Client: What surface does this nanobody cover on its target, a VOC family protein from an unclassified Streptomyces?

Target: MAPSPDREPPFTALGRTVVLVADAEAALAFYRDVLGFAVLHDRTADGYRYLHIGLPGPTGQPAVGLWLMPAATARERDLIGRQCGGQPMLVLYTDDVRRTGTRLRASGVRVWNERVGDAGRSLHFADLYGNVIVAAQLTGS

Starting nanobody: QLQLVESGGGLVQAGGSMRLSCAASRNYKPYFSGWHRQAPGKQRELVAKIAGDDTDYADSVKGRFTISRDNTKNTVYLQMNSLKVEDTAVYYCAALVRESAKFYWGQGTQVTVSS

Folding the sequences together gives this model.
Amino acid sequence: MAPSPDREPPFTALGRTVVLVADAEAALAFYRDVLGFAVLHDRTADGYRYLHIGLPGPTGQPAVGLWLMPAATARERDLIGRQCGGQPMLVLYTDDVRRTGTRLRASGVRVWNERVGDAGRSLHFADLYGNVIVAAQLTGS
Amino acid sequence: QLQLVESGGGLVQAGGSMRLSCAASRNYKPYFSGWHRQAPGKQRELVAKIAGDDTDYADSVKGRFTISRDNTKNTVYLQMNSLKVEDTAVYYCAALVRESAKFYWGQGTQVTVSS
Repeated sequence: MAPSPDREPPFTALGRTVVLVADAEAALAFYRDVLGFAVLHDRTADGYRYLHIGLPGPTGQPAVGLWLMPAATARERDLIGRQCGGQPMLVLYTDDVRRTGTRLRASGVRVWNERVGDAGRSLHFADLYGNVIVAAQLTGS
Repeated sequence: QLQLVESGGGLVQAGGSMRLSCAASRNYKPYFSGWHRQAPGKQRELVAKIAGDDTDYADSVKGRFTISRDNTKNTVYLQMNSLKVEDTAVYYCAALVRESAKFYWGQGTQVTVSS
């Protein structure tokens, strides 16, 4: 039973969240070539590059993604690598967190806080700027 | 400032072999190093990359090209065997460098494969 128009959710999907970057090319190289993201949109309009990336999602659903946004002000540049104050900025799911950790280390990415618990397995790593990311393999995944 | 310089390109007959070198101006620690190429009228494409001992290749060159790195010489190599005319391109060395969080390109070296 469809909800009435007055009770429908105001949004239909989470589209993009922003990662402030110093250099779009370097950030793309890390996220695409180390982490396996794909380019969703890469277009320049009025001298401004719009670079959106994402991971493959379930068939038939829009990709949830990241907007790799070049920092434009000194205030924004100070936040590069520190957008969440040292807390995890992202959680990325994987079906094999041990393999993920091995591949990250092979690329020179430091891995820490490897954990095993009832909810699954996880580890922490940092992107090229120091933003903290959690890789998680949930139980039953 | 880190500089990457390619060498070893030139003219080669189809079926032949060639080795490209990419020398770095100083020691560096990469997330990865790689080779890209750009044929006339086409977009630049990744050919091979190396991260530690892990290597990855474009489907079009698998089994024919081998990337390697000599850390003592700060040099990355691309060994190209069984060359085809469609391999004709300018080949660029590149690296995503951990220390600077920057992506660096070399100047490119021309590889021309004649039938």

Consultant: It covers two helical stretches and nearby loops, where hydrophobic side chains lie beside acidic ones. All structures and binding effects here are computed, not measured. Numbering runs sequentially along each chain, not by an antibody scheme. Each variant is compared with the baseline, the best design so far.

Client: Claim: the L96→F variant and the starting baseline bind about equally. True or false?

Consultant: False; it is predicted to bind far worse. In the binder's CDR3, L96 rests against the target's helical A26, A29 and F30. With phenylalanine there is no reliable pose, which suggests the rigid ring fits poorly where leucine sits.

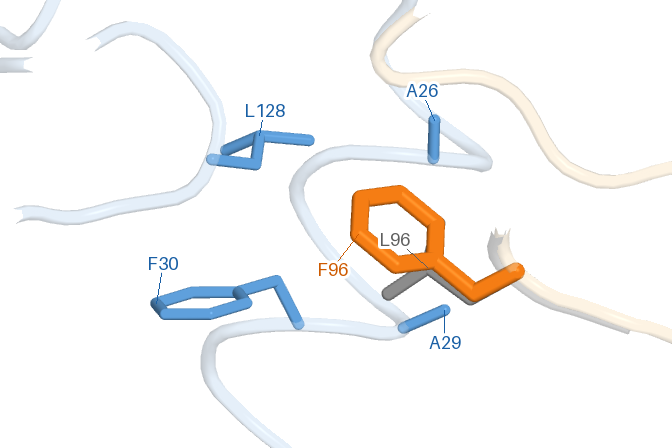
L96→F overlaid on the baseline pose, with the old side chain gray, the new one orange, and target A26, A29, F30 and L128 blue. In every panel, a dashed line is a polar contact in that particular model; the text follows the consensus of the predictions, so the two can differ.

Client: True or false: Y31→F/F32→H/A101→N binds less tightly than the baseline.

Consultant: True, far less tightly in the prediction. In CDR1, Y31 touches target F30, V109 and L128, and binder F32 meets target A29, D33 and V34. CDR3's A101 lies against target L128 and Y129. The variant drops a hydroxyl and makes two nonpolar positions polar, but its placement is uncertain and no single edit can be blamed.

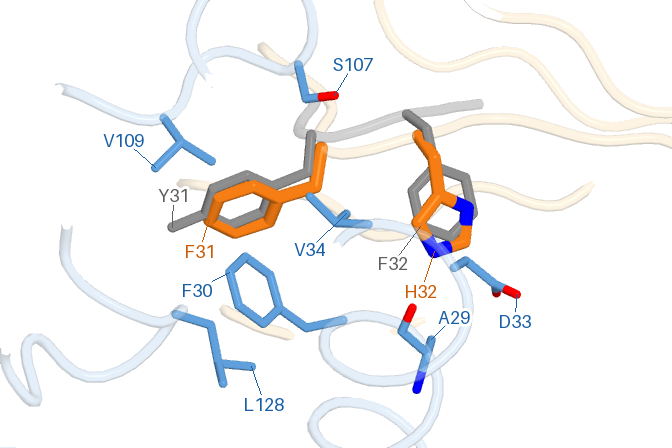
Y31→F/F32→H near target A29, F30, D33, V34, V109 and L128.

Client: After F103→E, does the binder attach better?

Consultant: No, it is predicted to attach much less well. CDR3's F103 covers target E25, A26 and A29, and the variant has no dependable pose. Glutamate probably gives up that nonpolar cover while bringing like charge toward target E25.

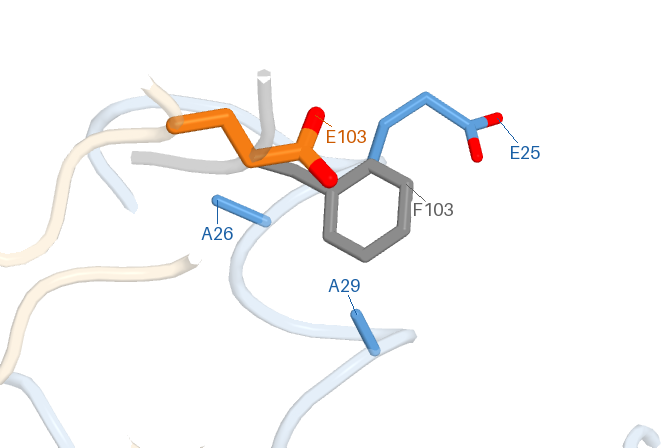
F103→E beside target E25, A26 and A29.

Client: A101→F: keep or toss?

Consultant: Toss; modelled binding worsens greatly. The binder's alanine fits against target loop residues L128 and Y129, whereas the variant cannot be placed with confidence. Those neighbours may leave no suitable space for a ring, however hydrophobic they are.

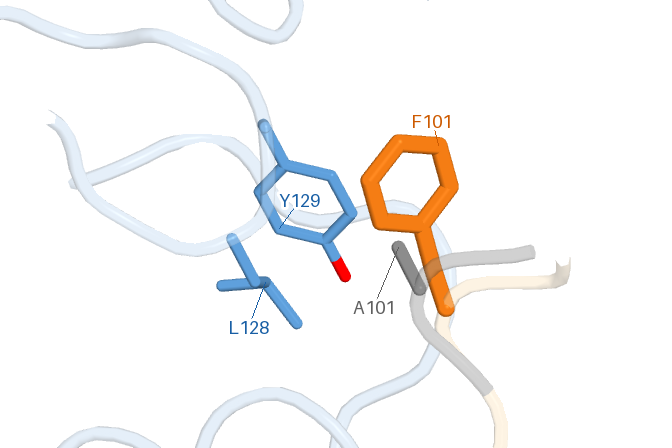
A101→F beside target L128 and Y129.

Client: What would you expect R98→E to do to binding strength?

Consultant: I expect it to weaken sharply. CDR3's R98 leans on target G108 and hydrogen-bonds to its backbone. No convincing pose remains with glutamate, plausibly because it is shorter and cannot donate that bond.

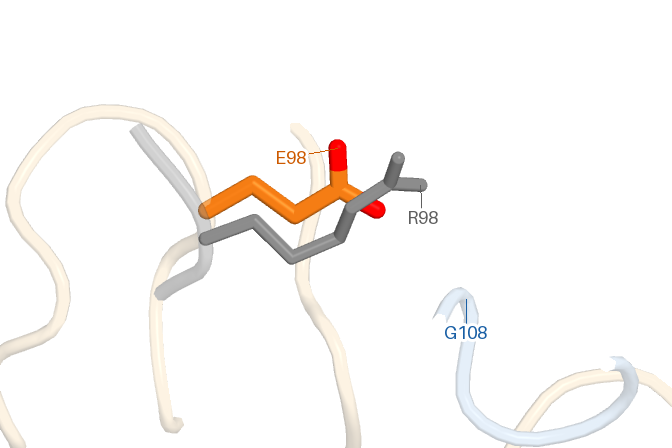
R98→E overlaid on the baseline pose, next to target G108.

Client: Should I expect L96→E to boost binding?

Consultant: No, expect a steep decline. Leucine's fit against target A26, A29 and F30 gives way to an uncertain pose. Burying a carboxylate on that nonpolar patch is likely costly, since it sheds water without gaining a partner.

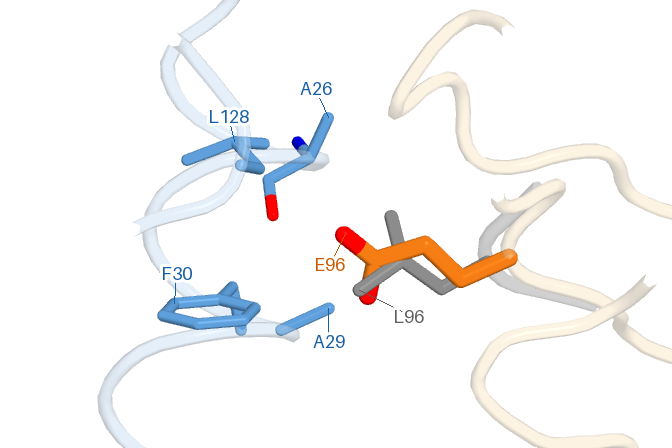
L96→E overlaid on the baseline pose, with target A26, A29, F30 and L128.

Client: Claim: F103→W binds about as well as the baseline. True or false?

Consultant: False; computed binding is far worse. Tryptophan stays aromatic, yet yields no trustworthy arrangement to replace phenylalanine's contacts with target E25, A26 and A29. The larger ring system may crowd the helix.

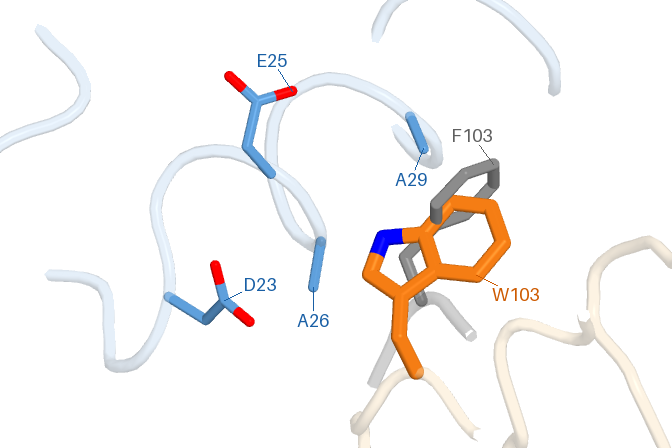
F103→W near target D23, E25, A26 and A29.

Client: True or false: A51→D binds less tightly than the baseline.

Consultant: True, it is predicted to bind less tightly. CDR2's A51 touches target S107, and with aspartate the pose is unresolved. A negative charge may be unwelcome so close to the target surface.

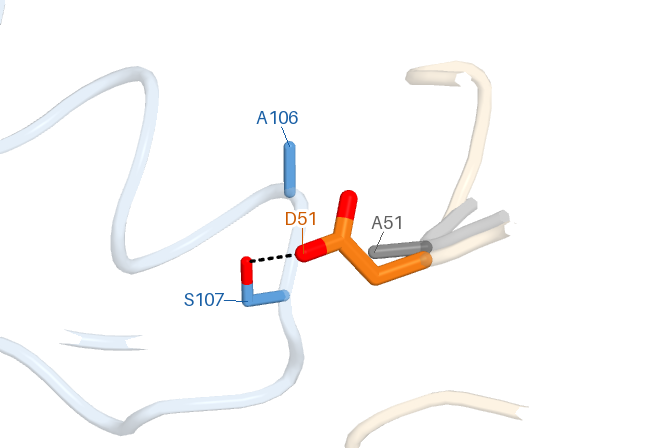
A51→D beside target A106 and S107.

Client: Does the binder attach better after Y31→S/F32→R/K102→Y?

Consultant: No, far less well by prediction. Both CDR1 rings that meet the target around F30 and V34 disappear, while CDR3's K102 only grazes target A26 to begin with. Lost aromatic packing is a reasonable guess, but the edits come together and leave no reliable pose.

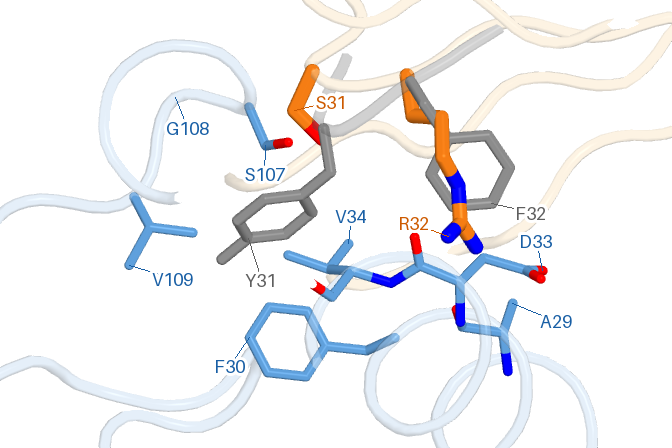
Y31→S/F32→R overlaid on the baseline pose, near target A29, F30, D33, V34 and V109.

Client: A51→V: keep or toss?

Consultant: Keep; predicted binding improves greatly, and this becomes the baseline. Alanine touches target S107, but valine settles against target D33 and V34. Binder Y31 also gains contact with target G108. In exchange, binder F32 loses target A29 and V34, and binder G52 loses its backbone hydrogen bond to target A106. The branched nonpolar side chain seems to seat CDR2 well enough to outweigh those losses.

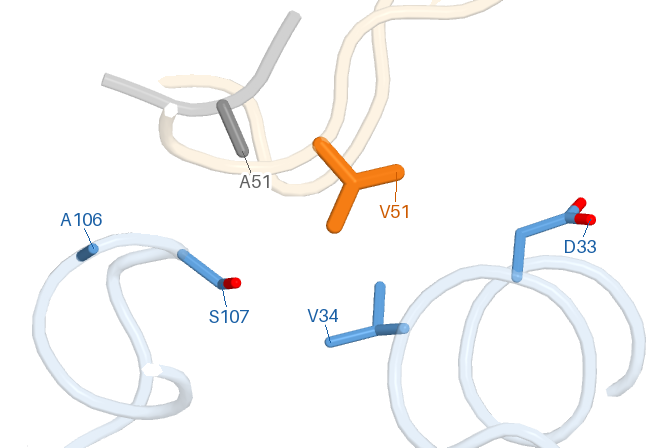
A51→V with target D33, V34, A106 and S107.

Client: What, if anything, should V97→D do to binding?

Consultant: It is predicted to strengthen it, so it joins A51→V in the baseline. Neither valine nor aspartate at this CDR3 position makes lasting contact with the target, so the contacts do not explain the gain.

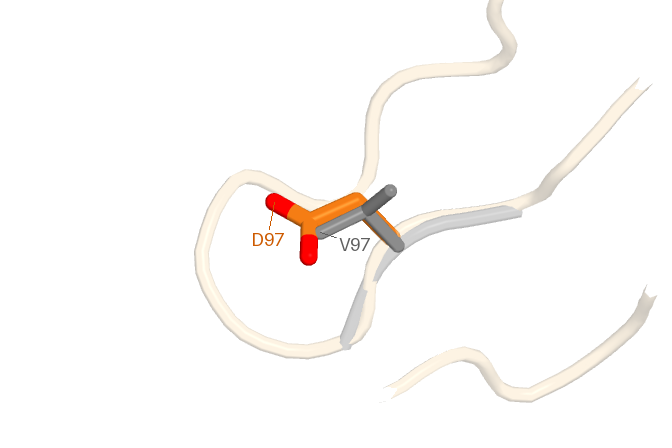
V97→D, with no target residue near enough to draw.

Client: Should I expect a boost from K49→R?

Consultant: No, expect a decline. CDR2's K49 lies against target D33 and forms a salt bridge with it, and arginine does both too. The contacts offer no explanation, though the broader charged group might fit less comfortably.

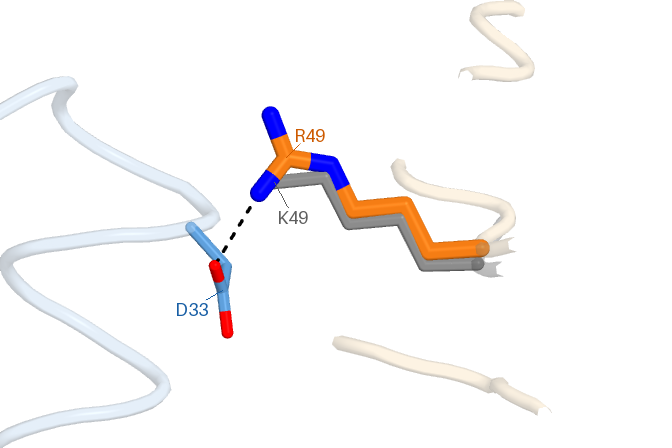
K49→R beside target D33.

Client: Claim: G52→R leaves binding about the same. True or false?

Consultant: False; modelled binding is far worse. CDR2's G52 only brushes target A106 and S107, and the arginine variant has no well-defined placement. There may be little room for a side chain, or the loop may need glycine's flexibility.

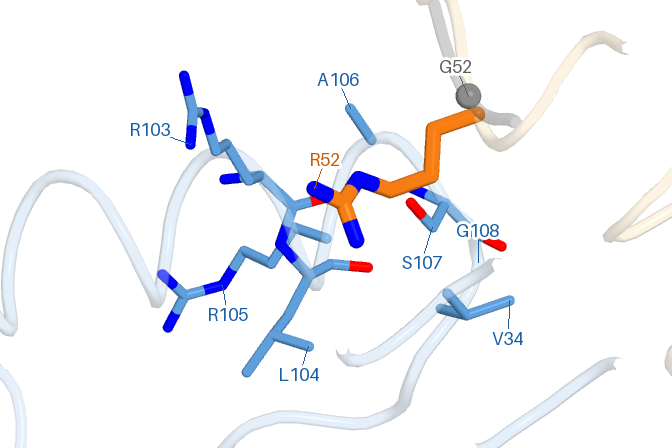
G52→R overlaid on the baseline pose, near target V34, R103, A106 and S107.

Client: True or false: F32→M/A101→K/F103→L binds less tightly than the baseline.

Consultant: False; it is predicted to bind more tightly, and all three edits enter the baseline. Each position keeps its partners: binder M32 meets target D33, binder K101 meets target L128 and Y129, and binder L103 meets target E25, A26 and A29. Flexible aliphatic chains, including lysine's stem, may conform better to these surfaces, but no edit can be credited alone.

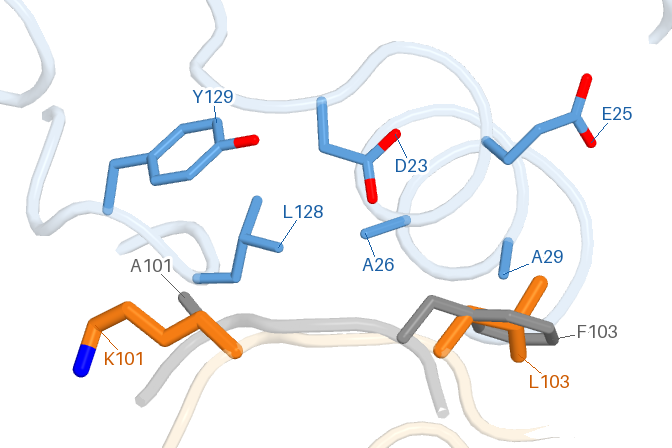
A101→K/F103→L near target E25, A26, A29, L128 and Y129.

Client: On this baseline, does the binder attach better after L96→F?

Consultant: No, it is predicted to attach far less well. The ring keeps leucine's partners, target A26, A29 and F30, and adds target L128, but the binder shifts. Its Y31 loses target L128, its M32 loses target D33, and its K101 loses target Y129. Extra bulk here apparently pries other contacts apart.

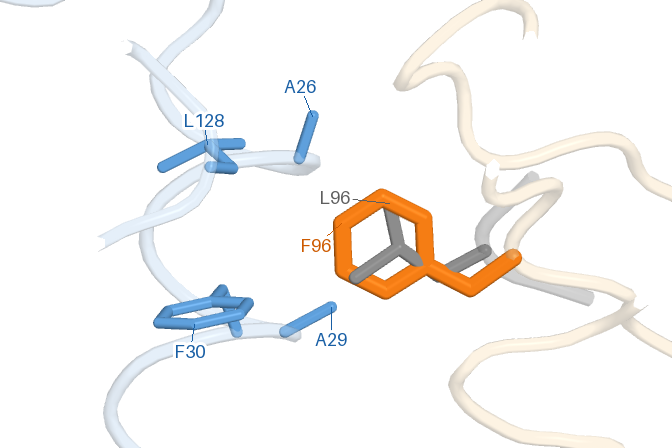
L96→F with target A26, A29, F30 and L128.

Client: G52→L: keep or toss?

Consultant: Toss; computed binding worsens greatly. Leucine presses on target A106, which glycine only skims, but binder V51 loses target V34. Taken with the arginine variant, this suggests that bulk here disturbs how CDR2 sits.

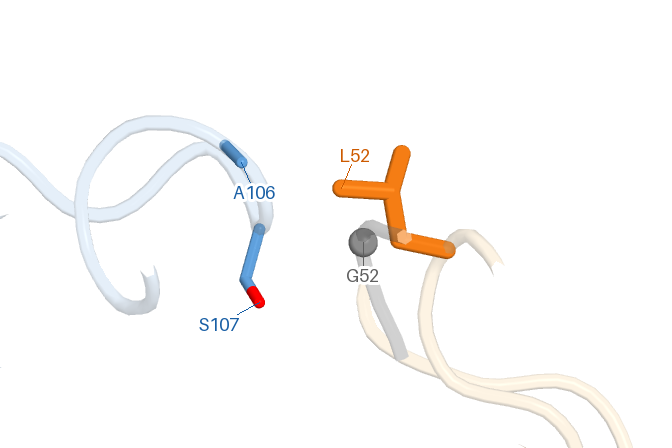
G52→L beside target A106 and S107.

Client: Which design ranks best overall?

Consultant: The one carrying F32→M/A51→V/V97→D/A101→K/F103→L. It is predicted to bind far better than the start, with a confidently modelled interface.

Its sequence: QLQLVESGGGLVQAGGSMRLSCAASRNYKPYMSGWHRQAPGKQRELVAKIVGDDTDYADSVKGRFTISRDNTKNTVYLQMNSLKVEDTAVYYCAALDRESKKLYWGQGTQVTVSS

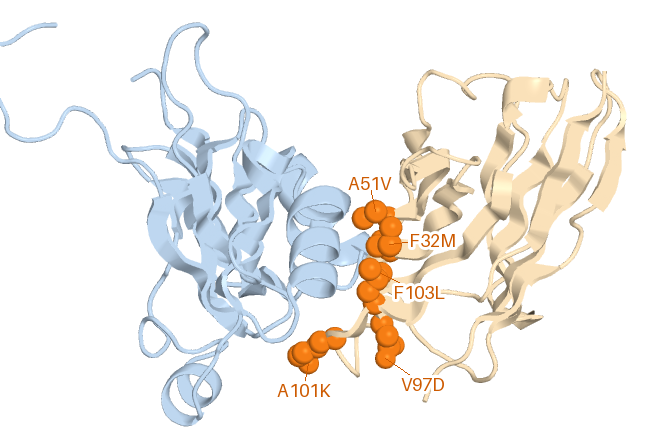
The whole final complex, with the target pale blue, the binder pale orange and side chains that differ from the start as orange spheres.

Client: What does this target want from a binder?

Consultant: The predictions favor moderately sized nonpolar side chains along the target helix from E25 to V34. Binder L96 covers target A26, A29 and F30, with binder L103 alongside, while binder M32 and V51 meet target D33 and V34 respectively. Toward the target loops, they favor the binder's aromatic Y31 against target F30, V109 and L128, and a ring-free residue such as lysine at binder position 101.

Polar contacts complete the final model. Binder K49 forms a salt bridge with target D33, and binder D54 forms one with target R103. Binder R98 rests on target G108 and hydrogen-bonds to the backbone of target S107.

On the binder, the predictions also favor glycine at 52 and, for unclear reasons, aspartate at 97. They argue against acidic residues at 51, 96, 98 and 103, phenylalanine at 96 or 101, tryptophan at 103, arginine at 49 and bulky side chains at 52.